# A nanobody on the helical face of a DALR domain

The surface covered by this nanobody centred on a helical stretch of the DALR anticodon-binding domain-containing protein from *Vulcanisaeta distributa*. Hydrophobic and charged side chains lined the site, and both ends of the target chain lay alongside. Every structure and binding verdict here came from computation, not measurement.

Target sequence: MAEAVAVGAIRYSFLSVSPNKPLTFSWDKVLNLRQNSGPFVQYTYVRTNGILEKAGGEIPKLTQIPDSIANEERELILLLGEYPEVIARAAQELRLENIIEYVNRLSLVFNSYYEKYPVLNAEPGIREFRINLVNAVRVVLGNAMDILGIPRLRRM

Starting nanobody: QVQLQESGGGLVQAGGSLRLSCAASGTTAAILAKGWYRQAPGKERELVAGIRFDGSTEYADSVKGRFTISRDNAKNTVYLQMNSLKPEDTAVYYCAVTLGDDSLEVSSLDYWGQGTQVTVSS

Folding the sequences together gives this model.
């Protein structure tokens, strides 16, 4: 556990800067659980996985999208939709910092959303939509973390 | 389904020590917060000590300096070392965890153990 967190912090820090720029380590910055760190991204992934386990481990089939969705849900959906382009650009430019910026943004938007809106206690129909949204975040974030070499924290 | 197995409670003389253990099973997700809570007869359940994913800890004022929370992530286990026990520490002690939240508030905890009785005689 501690080794995986340390690897995440170090990987994120190195990948977040241009190749020619000096890297200055600050333990407060590389271990920041509120933004812009490997552990923050890892924390966000753990959160999504825990929510889905509390939901019973199965993702309900989503047959309808609610008539109205929150602004934060709209923002998450749009950001998730950007993921293929983010990956394509990173591959074209042979640079990973765009993916770093993306996972930080995704983590910030998701955590802000989760602090404001119930997922598991939402009304029927809305609950299923929100569980699927959480799962989409988990999948995209996990795949991006794999590309970045940031360990997924799946076990205690 | 998360399952919590508590152990280590019992009867002890004032000034004595006990170590409580709580083993978690039934989940592959990392636990974001875990804690020890207690409830004396006629009182509300209260946080005694908690530990978050990042290792940060929180203690009730009444136990600071006497109780220590720790964890063993390899065993999915959280411990409460209770030293210098007083009769007012007599209560049922509960282990509790949550998976999607790092709050230690009682209302935020999703999974609770059955509780273990701690009785401190004078």
């Amino acid at each position: 556990m501690a080794e995986a967190v340390a690897v995440g912090a170090i990987r994120y820090s190195f990948l977040s800067v241009s190749p020619n720029k000096p890297l200055t380590f600050s333990w407060d910055k590389v271990l920041n659980l509120r933004q812009n760190s490997g552990p923050f991204v890892q924390y966000t992934y753990v959160r999504t996985n825990g929510i889905l386990e509390k939901a019973g481990g199965e993702i309900p089939k989503l047959t309808q999208i609610p008539d109205s969705i929150a602004n934060e849900e709209r923002e998450l959906i749009l950001l998730l939709g950007e993921y293929p382009e983010v990956i394509a650009r990173a591959a074209q430019e042979l640079r990973l910092e765009n993916i770093i910026e993306y996972v930080n943004r995704l983590s910030l938007v998701f955590n802000s959303y989760y602090e404001k809106y119930p997922v598991l206690n939402a009304e029927p129909g809305i609950r299923e939509f929100r569980i699927n949204l959480v799962n989409a975040v988990r999948v995209v974030l996990g795949n991006a973390m794999d590309i970045l070499g940031i360990p997924r924290l799946r076990r205690m | 389904q998360v399952q919590l197995q508590e152990s280590g409670g019992g009867l002890v003389q004032a000034g004595g020590s006990l170590r409580l253990s709580c083993a978690a099973s039934g989940t592959t997700a990392a636990i974001l917060a875990k804690g020890w809570y207690r409830q004396a007869p006629g009182k509300e359940r209260e946080l005694v000590a908690g530990i978050r994913f990042d290792g940060s800890t929180e203690y009730a004022d009444s136990v600071k300096g006497r109780f220590t929370i720790s964890r063993d992530n390899a065993k999915n286990t959280v411990y409460l070392q209770m030293n210098s026990l007083k009769p007012e520490d007599t209560a049922v002690y509960y282990c509790a965890v949550t998976l999607g939240d790092d709050s230690l508030e009682v209302s935020s905890l999703d999974y609770w153990g059955q509780g273990t009785q701690v009785t401190v005689s004078s």

Numbering is sequential along each chain, not an antibody scheme. A script chose the edits, making each mutant from the running best.

## CDR1 and CDR3 along the helix

G26Y replaced a CDR1 glycine that only grazed target E53. Should the binder carry this edit, the prediction ran, its affinity would fall. The mutant could not be placed reliably and was dropped. So faint an original contact did not explain the loss.

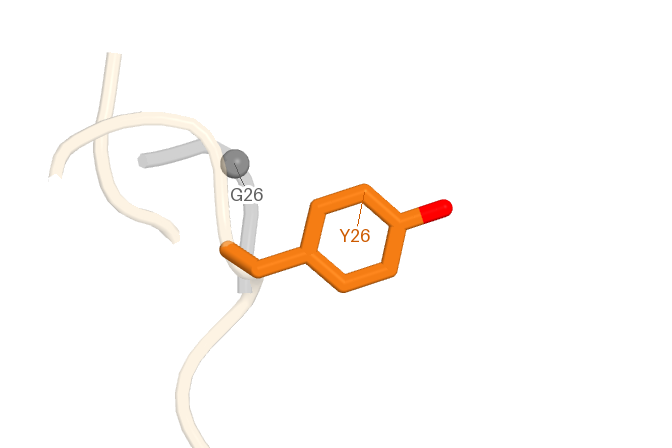
G26Y laid onto the earlier pose, with the old side chain gray, the new one orange, and no target residue (otherwise blue) near enough to draw. In every panel, a dashed line is a polar contact in that particular model; a bond that most other predictions lack is treated as absent in the text.

L99I/G100Y changed CDR3, where L99 rested against target G50, E53 and K54, and the G100 backbone hydrogen-bonded to target R47 and Y114. I'd call the pair a predicted loser for binding. No trustworthy pose emerged, and it was discarded. Either isoleucine's branching or tyrosine's bulk may have fitted the helix poorly.

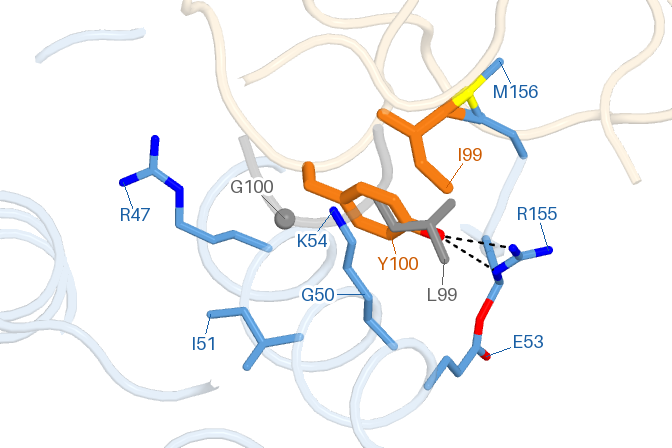
L99I/G100Y with target residues including R47, G50, E53 and K54.

A29G/G100E altered that same glycine along with CDR1's A29, which touched target N49 and E53 and made a backbone hydrogen bond to the latter. With both in place, the modelled binder engaged the target better than the running best did, and succeeded it. E100 kept the backbone bond to target R47, hydrogen-bonded to Y114 and formed a salt bridge with K54, while G29 kept its bond to E53. Charge pairing may have helped, but neither edit was tested alone.

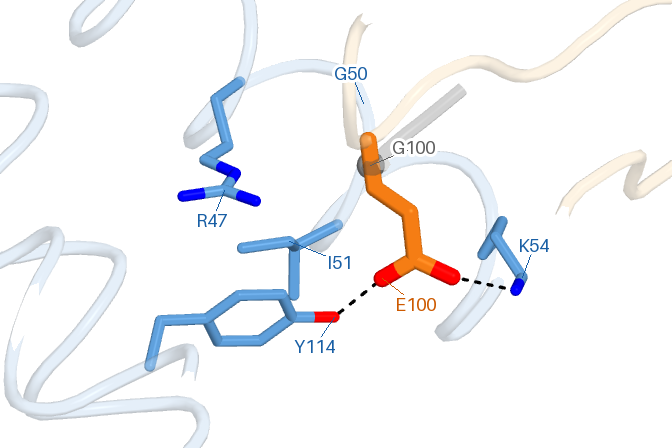
G100E with target R47, G50, I51, K54 and Y114.

A30K/L32T changed the middle of CDR1. A30 nestled against target V46, L153, R155 and M156 and bonded backbone to backbone with R154; L32 lay on target Y43, V46 and R47. Grafting the pair onto the running best greatly loosened its predicted grip, so neither stayed. The pose was uncertain, but lysine may have crowded a tight spot, or threonine covered the hydrophobic patch poorly.

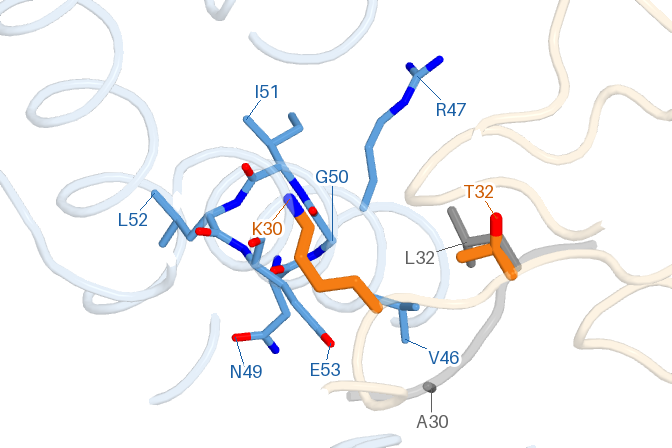
A30K/L32T laid onto the earlier pose, near target V46, R47, N49 and G50.

I31W/D102W put tryptophans where I31 touched target M156 and D102 touched target Y43. Should the binder carry both, its affinity was expected to fall sharply. No convincing arrangement was found, perhaps because one or both large rings lacked room, and the mutant was set aside.

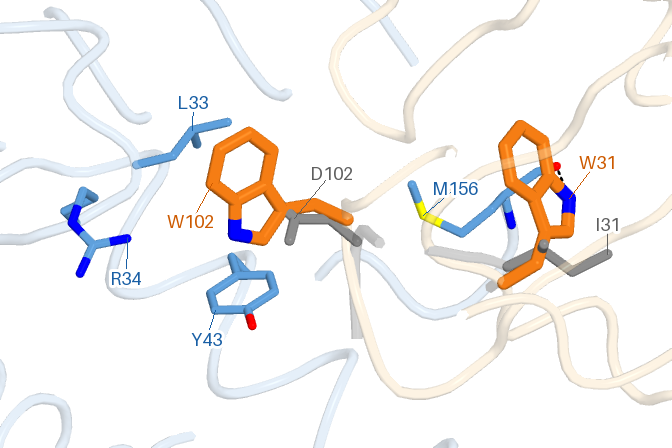
I31W/D102W with target L33, R34, Y43 and M156.

A30G removed the methyl group from the alanine lying between target V46 and the target's C-terminal tail. I'd call it a winner for predicted binding, and it was carried forward. G30 merely brushed target V46, N49 and G50, but binder Q1 and T27 gained contacts with target E53, and binder K34 reached target M156. Glycine's small size and flexibility probably let the loop settle differently.

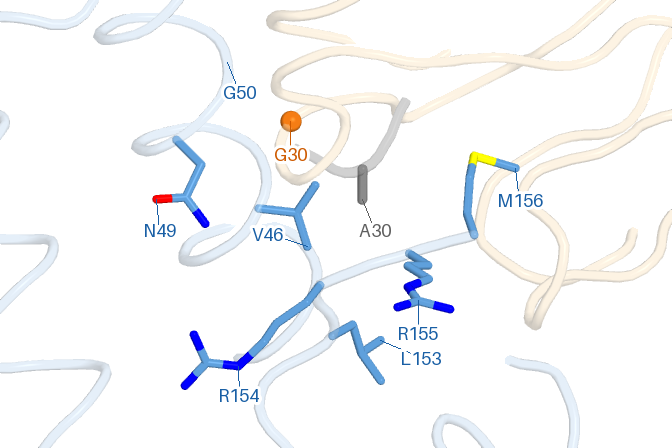
A30G with target V46, N49, G50 and L153 through M156.

## CDR2 and its neighbouring loops

D54Y replaced a CDR2 aspartate that leaned on target L33. With it in place, the target was engaged far worse in the prediction than by the running best, which stood. There was no dependable pose to explain why.

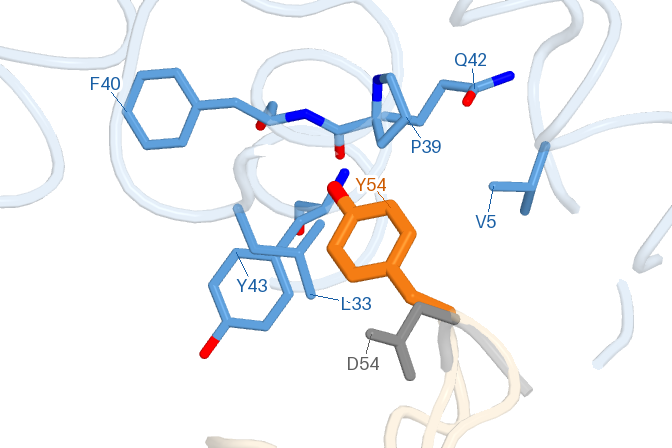
D54Y laid onto the earlier pose, near target L33, P39, F40 and Y43.

G29Y/D102F introduced aromatic rings at G29, by now only skimming target V46, N49, L153 and R154, and at D102, which lay against target Y43. Adding them to the running best severely weakened its computed grip, and they were dropped. The binder found no clear placement; tyrosine may have been too large for position 29, though phenylalanine could also have contributed.

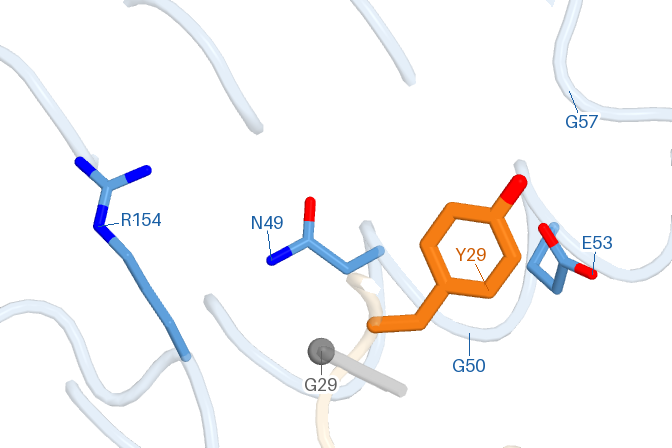
G29Y laid onto the earlier pose, near target N49, G50, E53 and R154.

D54Y/E100G replaced the aspartate touching target L33 and the glutamate bonded to target R47, K54 and Y114. Should the binder carry this pair, its affinity was predicted to rise, making it the running best. Y54 spread across target L33, P39 and Y43, a good setting for an aromatic ring, and G100 retained the backbone bond to target R47. Binder D101 gained a salt bridge with R47, D102 a hydrogen bond to target Y43, and G29 a backbone bond to target R154.

Since D54Y alone had fared so badly, its value depended on position 100. Perhaps glycine there allowed the binder to shift and accommodate the ring.

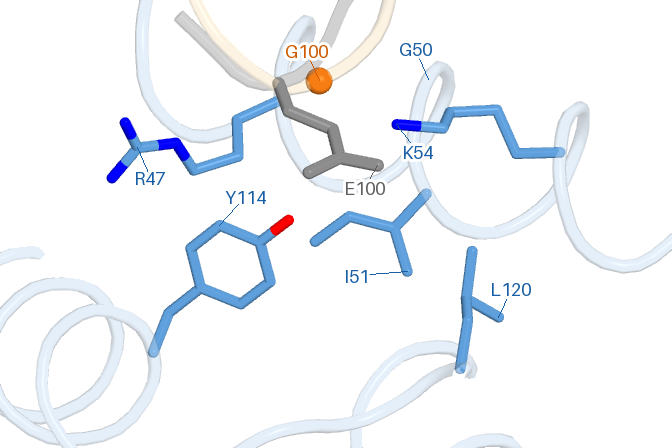
E100G with target R47, G50, I51, K54, Y114 and L120.

## The target's tail and the helical face

G29Y/D101L changed G29, now bonded to the backbone of target R154, and D101, which paired with target R47 and hydrogen-bonded to Y114. I'd call this mutant a heavy loser for predicted binding, and it was not kept. Its pose was unresolved, but leucine cannot reproduce aspartate's polar bonds, and tyrosine may have crowded the tail.

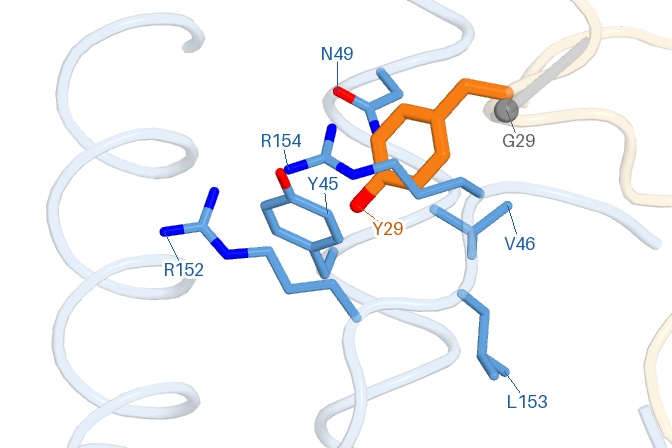
G29Y laid onto the earlier pose, near target Y45, V46, N49 and R154.

L32F/Y54D edited both L32, seated on target Y43, V46 and R47, and Y54, seated on target L33, P39 and Y43. With these in place, modelled engagement was far poorer than for the running best, which was retained. No reliable complex emerged. Phenylalanine may have overfilled leucine's place, while aspartate would have surrendered the ring's packing.

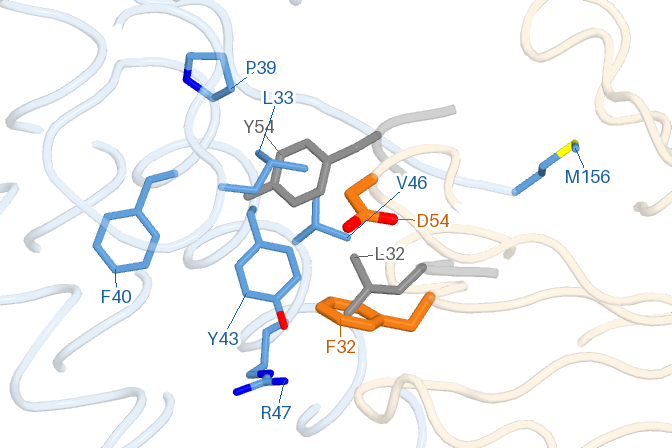
L32F/Y54D with target residues including L33, P39, Y43, V46 and R47.

G29Q/L99W enlarged G29, beside target R154, and L99, which covered target G50, E53 and K54. Grafting them onto the running best loosened its predicted hold drastically, so both were discarded. With the placement uncertain, crowding at either site was only a plausible guess.

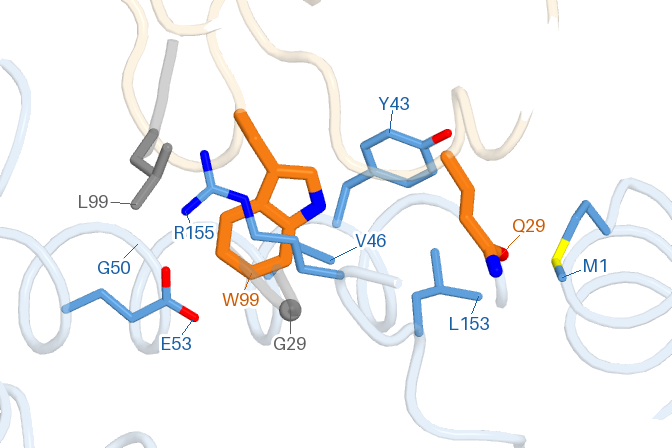
G29Q/L99W with target residues including V46, G50, E53 and L153.

G29E/D110L added an acid where G29 met the backbone of target R154 and removed one where D110 formed a salt bridge with target K54. Should the binder carry both, its computed affinity would fall steeply, and the running best stayed. E29 formed a salt bridge with target R154, but L110 made no lasting contact. Binder D101 also lost its bridge to target R47, and T27 its hydrogen bond to target E53. The new charge pair apparently could not repay those losses.

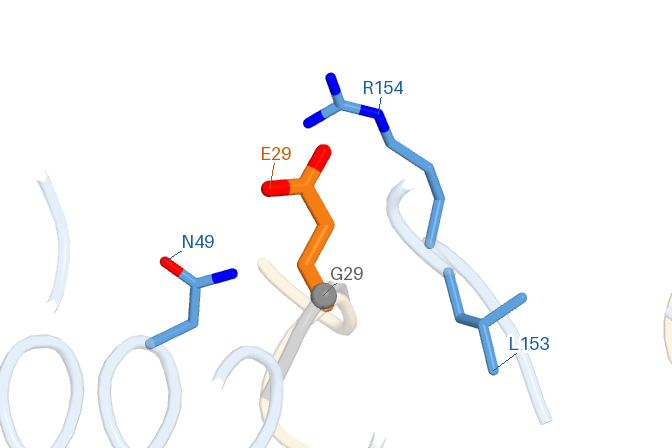
G29E with target N49, L153 and R154.

Y54M/L99R exchanged the ring on target L33, P39 and Y43 and the leucine on target G50, E53 and K54. I'd call it a loser by a wide predicted margin, and it was dropped. No pose was dependable, but methionine lacks tyrosine's flat face, and arginine may have been repelled by target K54.

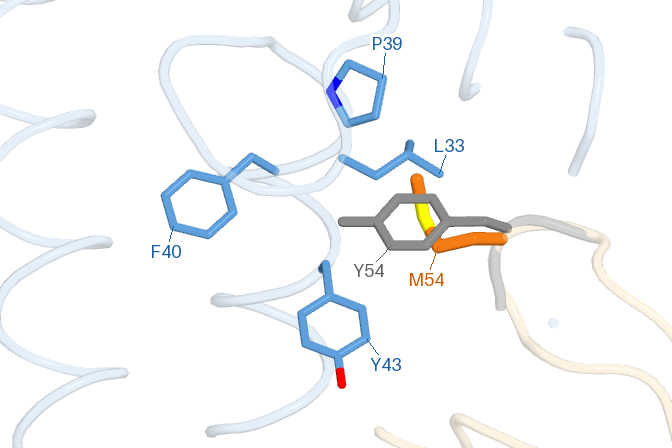
Y54M laid onto the earlier pose, near target L33, P39, F40 and Y43.

G29S/K34M altered CDR1's hold on the tail, where G29 bonded to target R154 and K34 both touched target M156 and hydrogen-bonded to its backbone. With this pair in place, the target was predicted to be engaged worse than by the running best, so it was not adopted. S29 preserved the backbone bond, whereas M34 kept only the packing. The T27 hydrogen bond to target E53 and the D101 bridge to target R47 also vanished, and these polar losses may explain the decline.

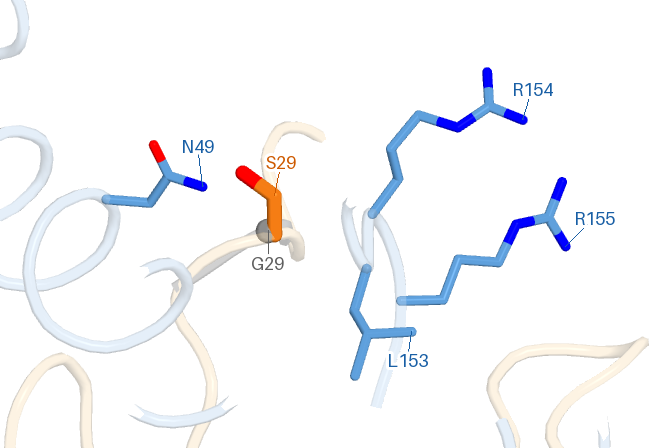
G29S with target N49, L153, R154 and R155.

## The whole interface

The best design overall was A29G/A30G/D54Y, with position 100 back at its original glycine. Its predicted binding was far better than the start's, although confidence in the modelled interface was only moderate.

Final nanobody: QVQLQESGGGLVQAGGSLRLSCAASGTTGGILAKGWYRQAPGKERELVAGIRFYGSTEYADSVKGRFTISRDNAKNTVYLQMNSLKPEDTAVYYCAVTLGDDSLEVSSLDYWGQGTQVTVSS

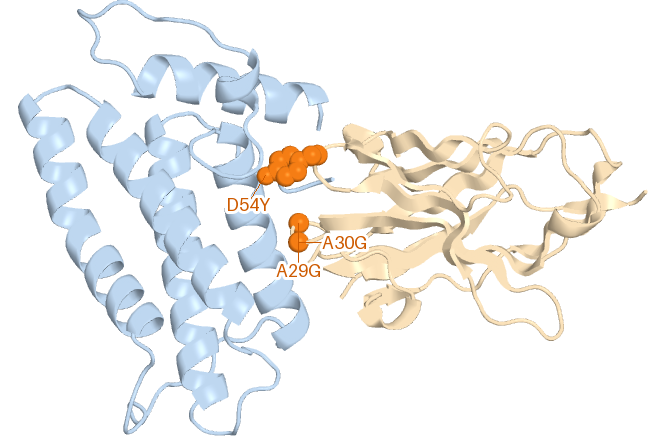
The final complex, with the target pale blue, the binder pale orange and side chains that differ from the start as orange spheres.

The predictions favored a hydrophobic centre, with binder L32, F53 and Y54 gathered around target Y43, though Y54 succeeded only alongside G100. They favored acids at binder 101 and 110, facing target R47 and K54, and leucine at 99 against the helix. In CDR1 they favored glycines at 29 and 30, with T27 hydrogen-bonding to target E53 and K34 to the target's tail.

The changes to avoid were bulkier side chains at binder 26 and 29 through 32, large rings in the contacting part of CDR3, and hydrophobic replacements for the salt-bridging acids. Most of those warnings came from paired edits, so they apply more firmly to the combinations than to any single position.